# A nanobody interface with toxin CcdB

The target, toxin CcdB from Pseudomonadota: MRCNAPRANGRPSLRRTAPSPTSSPHLLTDQFDVYANVGQNKNIPYVVVVQSKIFDAAPRRVVIPLVRKSTQSPTPSRVTPELTVAGHSVILQPLETTSVPLAVLNKPAGTLKDQGQLIIDALEELFTRSFG

The starting nanobody: QVQLVETGGGLVQAGGSLRLSCAASGNISSIYALGWYRQAPGKQRELVAAIYDGGSTNYADSVQGRFTISRDNAKNAVYLQMNSLTPEDTAVYFCNAIKLQDDWPGSLDEYWGQGTQVTVSS

A model of the two together, with the target as the first chain:
């Protein structure tokens, strides 16, 4: 696997060499970068990229939805941990993991790199506990 | 259903320019993003440029400053102006449209054109 050598992900890029409408960031992501959900479901404000950066050449990204914590939210668990995105509490939904085209990840909302172990632990709980 | 038809591909010498066109028809309401991808032999299809329903754009690093994506809403068309072409730009170019479903990120619809060959000779 060839390593991708793009600029650091999770920050808006202002790299523009020709006049264009507002564009930023670049078409790149890093593991645990967070993007705004561009759809209409207000209970899912964000998605987080969980795909390793070594797969950046792929045209798709594996993401997990981050649902809004509310008074009706279930208690977080090891498989559905509570996380913080830009000061907002959200709950990871690994059972809703999906693959999306890179093009829809166009509104950066921060990173969960400092909480990445909680995400990895949730995926290990989901996929590896009690083989079978 | 969305139908996409590309035109404008061909053979061009290095340093030259081409303009690709993609006409969208059918059920085109609620298209979130229109884009151009390319695929060279033996490589994965890669996103080249995207334009969104609000008019913002994104470009792959390899084409930034040389390629311009634009759209004409009256004609339901998207364009890729390709300048300063090099042999590394040789590929089949595909037009793409993305519609978001109500339950996104759970699902979305992707539509593709047939592709148009761009060949850049040294």
């Amino acid at each position: 696997m060839r390593c991708n050598a793009p600029r650091a992900n999770g920050r808006p890029s202002l790299r523009r060499t020709a006049p264009s409408p507002t564009s930023s960031p670049h078409l790149l992501t890093d593991q645990f970068d967070v993007y705004a959900n561009v759809g209409q479901n207000k209970n899912i404000p964000y998605v987080v990229v969980v795909q390793s950066k070594i797969f950046d050449a792929a045209p798709r990204r594996v993401v997990i939805p981050l649902v809004r914590k509310s008074t009706q939210s279930p208690t977080p668990s090891r498989v559905t941990p509570e996380l913080t995105v830009a000061g907002h509490s959200v709950i990871l939904q690994p059972l809703e993991t999906t693959s999306v085209p890179l093009a829809v990840l166009n509104k950066p909302a921060g990173t969960l790199k400092d909480q990445g172990q909680l995400i990895i632990d949730a995926l290990e709980e989901l996929f590896t506990r009690s083989f079978g | 259903q969305v139908q996409l038809v590309e035109t404008g591909g061909g053979l061009v010498q290095a340093g030259g320019s081409l303009r690709l066109s993609c006409a969208a028809s059918g059920n085109i309401s609620s298209i979130y993003a229109l884009g151009w991808y390319r695929q060279a032999p033996g490589k994965q299809r890669e996103l080249v440029a995207a334009i969104y329903d609000g008019g913002s754009t994104n470009y792959a690093d390899s084409v930034q400053g040389r390629f311009t994506i634009s759209r004409d809403n009256a004609k339901n068309a998207v364009y890729l102006q390709m300048n300063s072409l090099t042999p590394e730009d040789t590929a089949v170019y595909f037009c793409n449209a993305i519609k978001l479903q109500d339950d996104w990120p759970g699902s979305l619809d992707e539509y593709w054109g047939q592709g148009t060959q761009v060949t850049v000779s040294s």

Numbering runs sequentially along each chain, without an antibody scheme. The site combines hydrophobic target residues, including Val38, Ile44, Val47, Pro101, Ala103 and Val104, with polar Asn37, Arg60 and Asn106. All three of the binder's CDR loops touch it, and its framework meets target His26 and Leu27.

Nobody has measured binding here, so every structure and effect is a prediction. Each step mutates the working design, the best so far.

## CDR3 and its neighbouring loops

Step 1 combines W104F, P105F and E110D in CDR3. Binder Trp104 touches target Asn37, Val38, Val100 and Val104; binder Pro105 meets target Ile44, Val47 and Pro65; binder Glu110 pairs with target Arg60 and rests on Pro101. Predicted binding moves sharply downward. No reliable pose emerges, and no single mutation can be blamed.

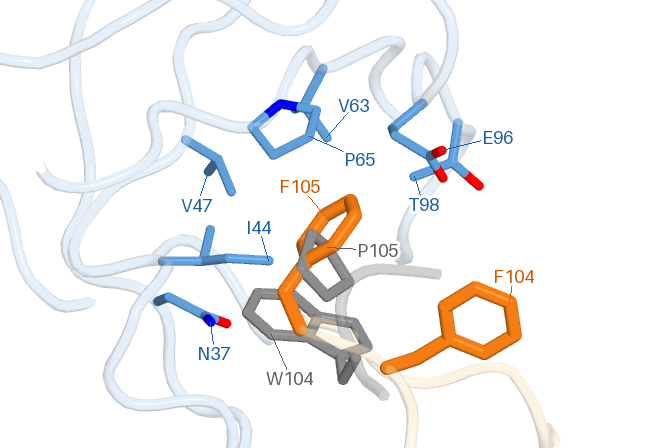
P105F and W104F near target Asn37, Ile44, Val47 and Pro65, with old side chains gray, new ones orange and target residues blue. Only one of the repeated predictions is pictured each time, with dashes for its possible hydrogen bonds; a bond that most other predictions lack is treated as absent in the text.

Step 2 makes S56N in CDR2, where the serine has no steady target contact. Against the working design, computed binding is flat. The asparagine only grazes target Asn106, probably too lightly to matter.

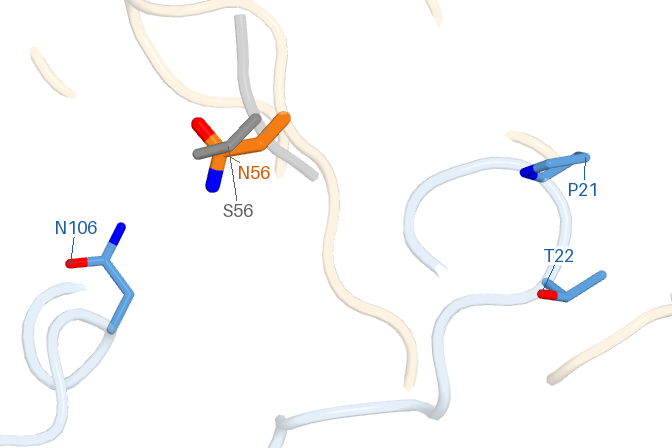
S56N with target Pro21, Thr22 and Asn106.

Step 3 combines Y32E, Y59V and W104L. Binder Tyr32 lies against target Val38 and Val104 and hydrogen-bonds to Asn106, binder Tyr59 brushes target Leu27, and binder Trp104 sits as before. The prediction is greatly reduced binding. The complex has no dependable arrangement, perhaps because two aromatic contacts disappear together.

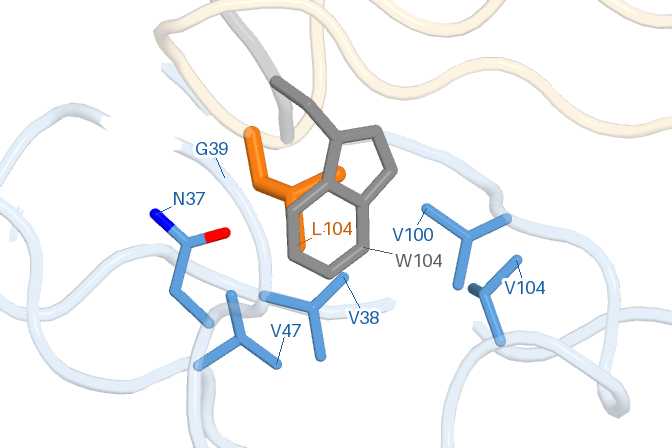
W104L with target Asn37, Val38, Val100 and Val104.

## CDR2 and the flank of CDR3

Step 4 makes Y52K. This CDR2 tyrosine hydrogen-bonds to the backbone of target Ala103 and presses against Ala103 and Asn106. Predicted binding falls steeply. Lysine keeps only the Asn106 contact, while binder Tyr37 gains one with target Pro59. A flexible, charged chain probably cannot replace the ring's packing and its hydroxyl's bond.

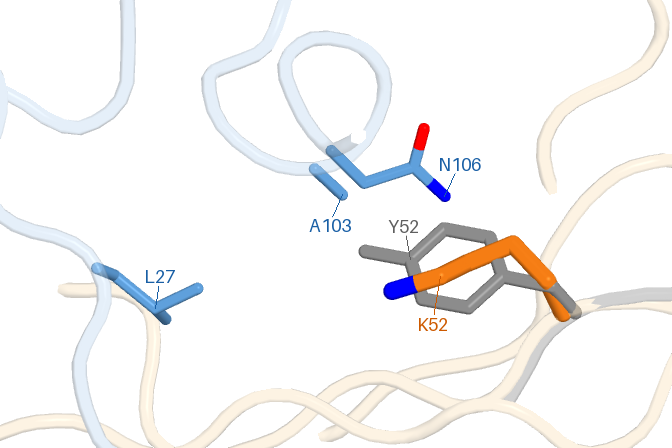
Y52K with target Leu27, Ala103 and Asn106.

Step 5 makes T57Q at a CDR2 position with no lasting target contact. The computed outcome is level with the working design. Glutamine also stays clear, which likely explains the indifference.

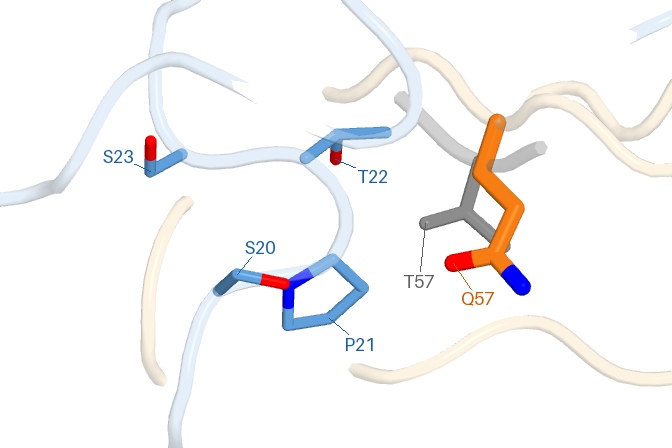
T57Q with target Ser20, Pro21, Thr22 and Ser23.

Step 6 makes L108K, replacing a CDR3 leucine that rests on target Pro101. The mutation is predicted to reduce binding. Lysine just reaches target Thr98, and the pose shifts. Binder Trp104 leaves target Val104 for Ile44, Pro65 and Thr98, while binder Pro105 loses target Ile44 and Pro65. The proline ring of target Pro101 seems to favor a nonpolar partner here.

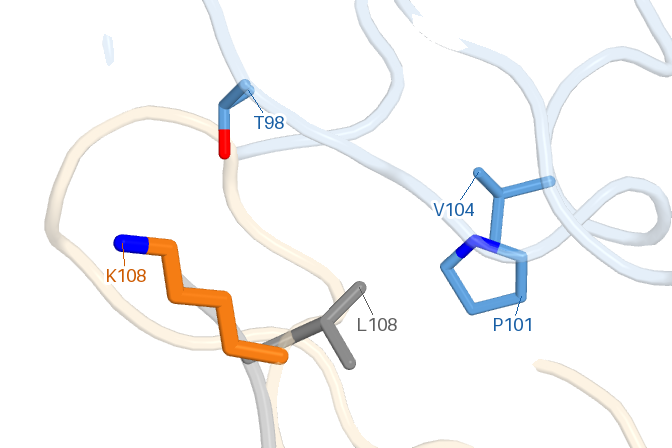
L108K with target Thr98, Pro101 and Val104.

Step 7 combines Y52K, I98L and P105L. Binder Tyr52 holds target Ala103 and Asn106, binder Ile98 covers target Pro101 and Val104, and binder Pro105 meets target Ile44, Val47 and Pro65. Predicted binding heads far downward. No trustworthy pose remains. Y52K is costly alone and may suffice to explain this, leaving the other mutations unjudged.

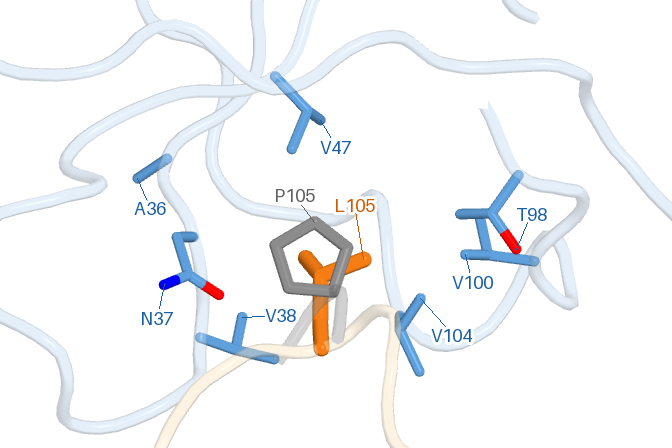
P105L with target Asn37, Val38, Val47 and Val104.

## Around target Ala103 and Val104

Step 8 makes A33V in CDR1, where the alanine makes no consistent target contact. Compared with the working design, the computed effect on binding is positive. Valine reaches target Ala103, its two extra methyl groups plausibly filling a small hydrophobic gap. A33V is carried forward.

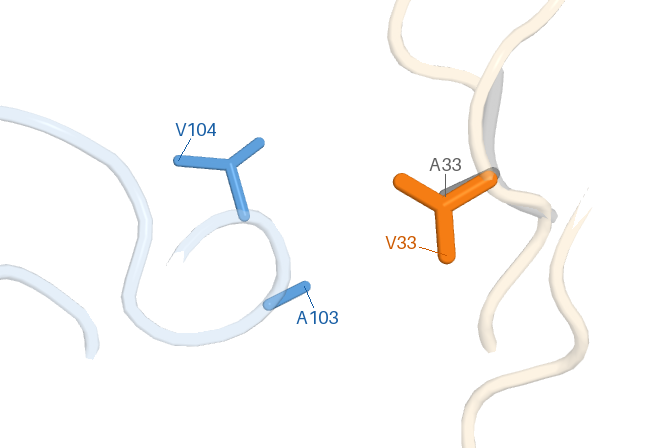
A33V with target Ala103 and Val104, the old binder laid onto the new pose.

Step 9 tests I98L alone, changing the CDR3 residue that covers target Pro101 and Val104. The prediction shows essentially no effect on binding. Leucine keeps only Pro101, which binder Glu110 stops touching. Binder Trp104 trades its packing and backbone bond with target Asn37 for another hydrogen bond to that residue. Either branched side chain appears adequate, and Ile98 stays.

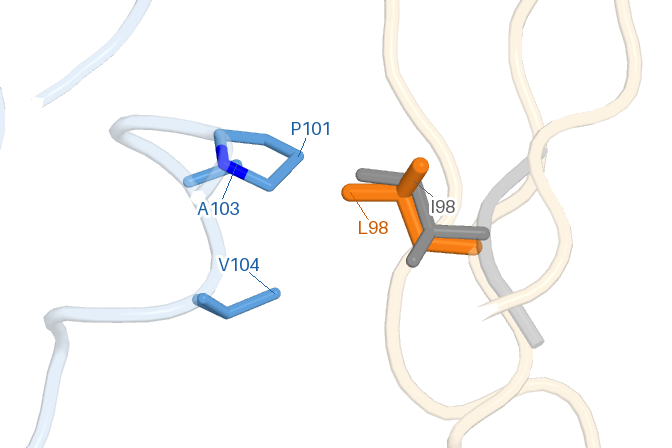
I98L with target Pro101, Ala103 and Val104.

## The CDR3 tip and its supports

Step 10 makes D103Y, replacing an aspartate with no steady target contact. Predicted binding goes down. Tyrosine finds no stable partner either, and three contacts vanish: binder Tyr32 with target Val104, binder Pro105 with target Ile44, and the backbone bond from binder Trp104 to target Asn37. The ring may unsettle the loop in this setting.

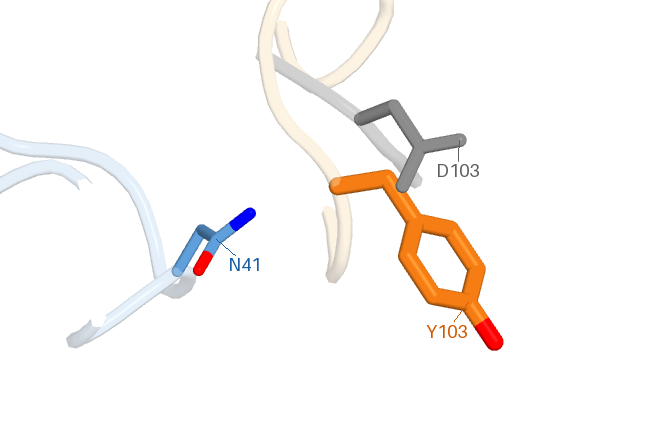
D103Y with target Asn41.

Step 11 makes W104Y. The tryptophan now bonds through its backbone to target Asn37 and touches Asn37, Val38, Val47, Val100 and Val104. The computed comparison comes out positive for binding. Tyrosine retains only the packing against Asn37, Val38 and Val104, so the contacts do not explain the gain. W104Y joins A33V in the working design.

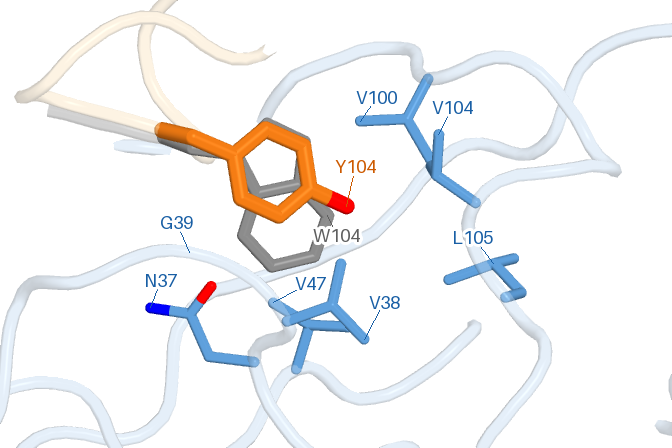
W104Y with target Asn37, Val38, Val47, Val100 and Val104.

Step 12 repeats D103Y, now beside binder Tyr104, with the aspartate still lacking a steady partner. Binding is predicted to weaken greatly. The new tyrosine skims target Asn41, while binder Tyr104 abandons target Asn37, Val38 and Val104 for Ile44. Apparently the neighbouring ring is displaced without anything taking its place.

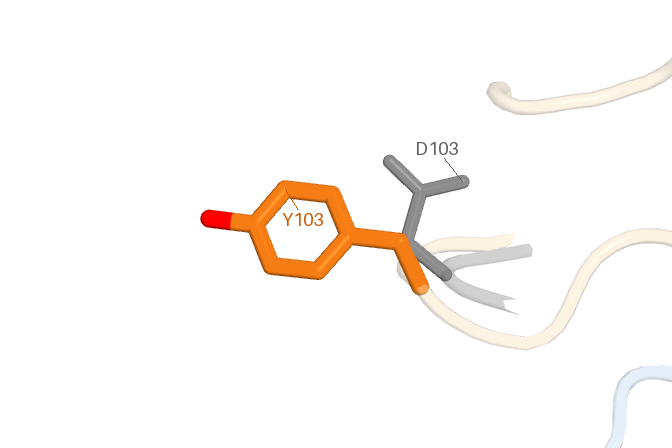
D103Y, with no target residue close enough to draw.

Step 13 isolates E110D. The binder's glutamate forms a salt bridge with target Arg60 and leans on Pro101. Predicted binding drops sharply. Aspartate keeps the bridge but loses Pro101, while binder Tyr104 gains a backbone bond to target Asn37 and contacts with Gly39 and Val100. The shorter side chain may strain the bridge's geometry, though the contacts hardly explain so large a loss.

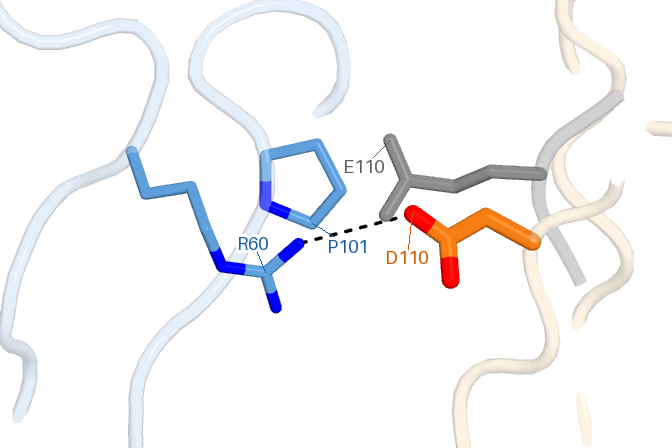
E110D with target Arg60 and Pro101.

Step 14 makes D102E at a CDR3 position that does not consistently touch the target. Computed binding matches the working design. Glutamate preserves the charge and also finds no partner, so its extra length probably matters little.

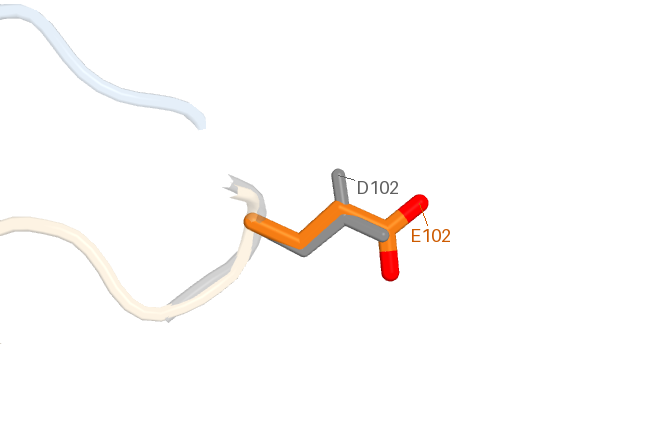
D102E, with no target residue near enough to show.

Step 15 makes Y104S, replacing the ring that lies against target Asn37, Val38 and Val104. The prediction is weaker binding. Serine merely brushes target Ile44. It retains a hydroxyl, which suggests that tyrosine's bulk is what this surface needs.

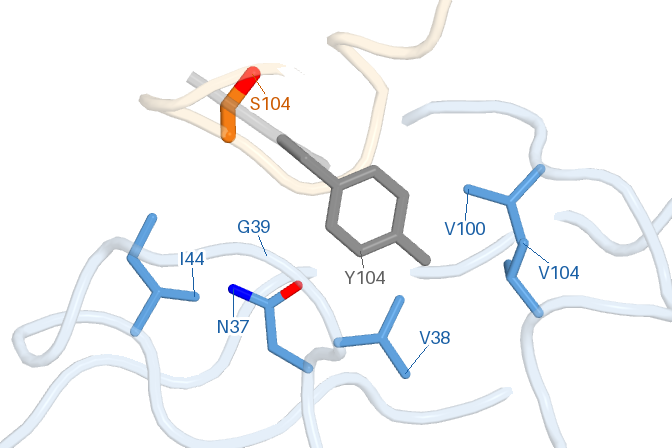
Y104S with target Asn37, Val38, Ile44 and Val104.

Step 16 combines D103Y, P105I and L108V. Binder Asp103 has no steady contact, binder Pro105 meets target Ile44, Val47 and Pro65, and binder Leu108 rests on target Pro101. Predicted binding moves upward, and all three mutations are kept.

The loop rearranges. Binder Tyr103 makes backbone hydrogen bonds to target Asn37 and Asn41 and lies against Val38 and Gln40. Binder Ile105 bonds through its backbone to target Asn37 and touches Asn37, Val47 and Val104, while binder Val108 retains target Pro101. Binder Tyr104 leaves target Asn37, Val38 and Val104 for Ile44 and Val47, and binder Asp102 gains a backbone bond to target Asn41.

Replacing proline frees a backbone NH, and the new neighbours may cover the surface that binder Tyr104 vacates. That could explain why D103Y fares differently here, but credit belongs to the combination.

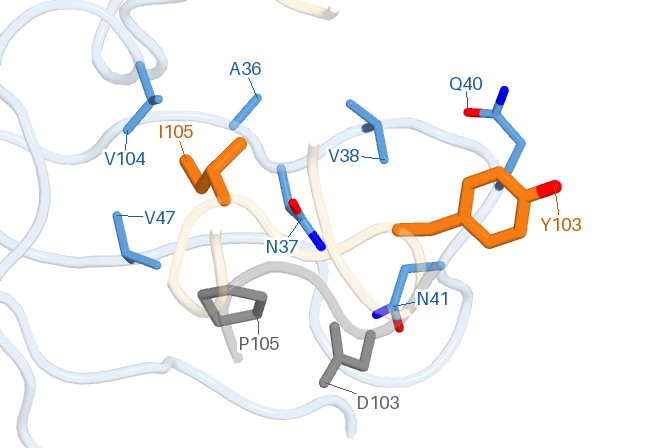
P105I and D103Y with target Asn37, Val38, Gln40, Asn41, Val47 and Val104.

Step 17 makes Y103H. The tyrosine has backbone bonds to target Asn37 and Asn41 and touches Val38 and Gln40. Against the working design, the computed result is flat. Histidine keeps everything except Val38, suggesting that those bonds matter more than the ring's identity. Tyr103 stays.

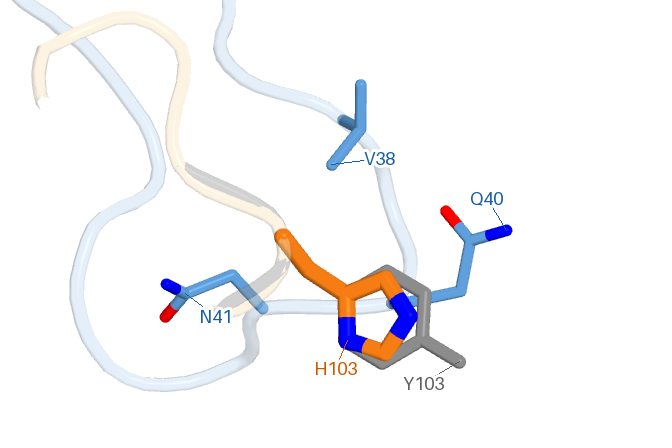
Y103H with target Val38, Gln40 and Asn41.

## The whole interface

The best design comes from step 16 and carries A33V, D103Y, W104Y, P105I and L108V. Its interface is confidently modelled, and its predicted binding is far better than at the start.

Its sequence: QVQLVETGGGLVQAGGSLRLSCAASGNISSIYVLGWYRQAPGKQRELVAAIYDGGSTNYADSVQGRFTISRDNAKNAVYLQMNSLTPEDTAVYFCNAIKLQDYYIGSVDEYWGQGTQVTVSS

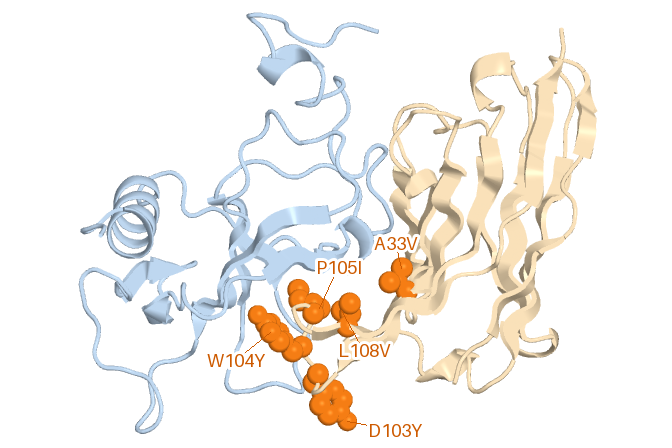
The final complex, with the target pale blue, the binder pale orange and side chains that differ from the start as orange spheres.

The predictions favor nonpolar cover for the target's Pro101, Ala103 and Val104: valine at binder position 33, isoleucine or leucine at 98, and leucine or valine at 108. Binder Tyr32 and Tyr52 add packing and hydrogen bonds at target Asn106 and Ala103, respectively, while binder Glu110 reaches target Arg60.

At the CDR3 tip, they favor tyrosine at 104 over tryptophan or serine. Tyrosine or histidine suits 103 in the loop that also carries Ile105 and Val108, where the binder's backbone bonds to target Asn37 and Asn41. Binder positions 56, 57 and 102 tolerate the polar substitutions tried.

The predictions argue against lysine at binder 52 or 108, shortening the acid at 110, stripping the ring from 104, and introducing Tyr103 on its own.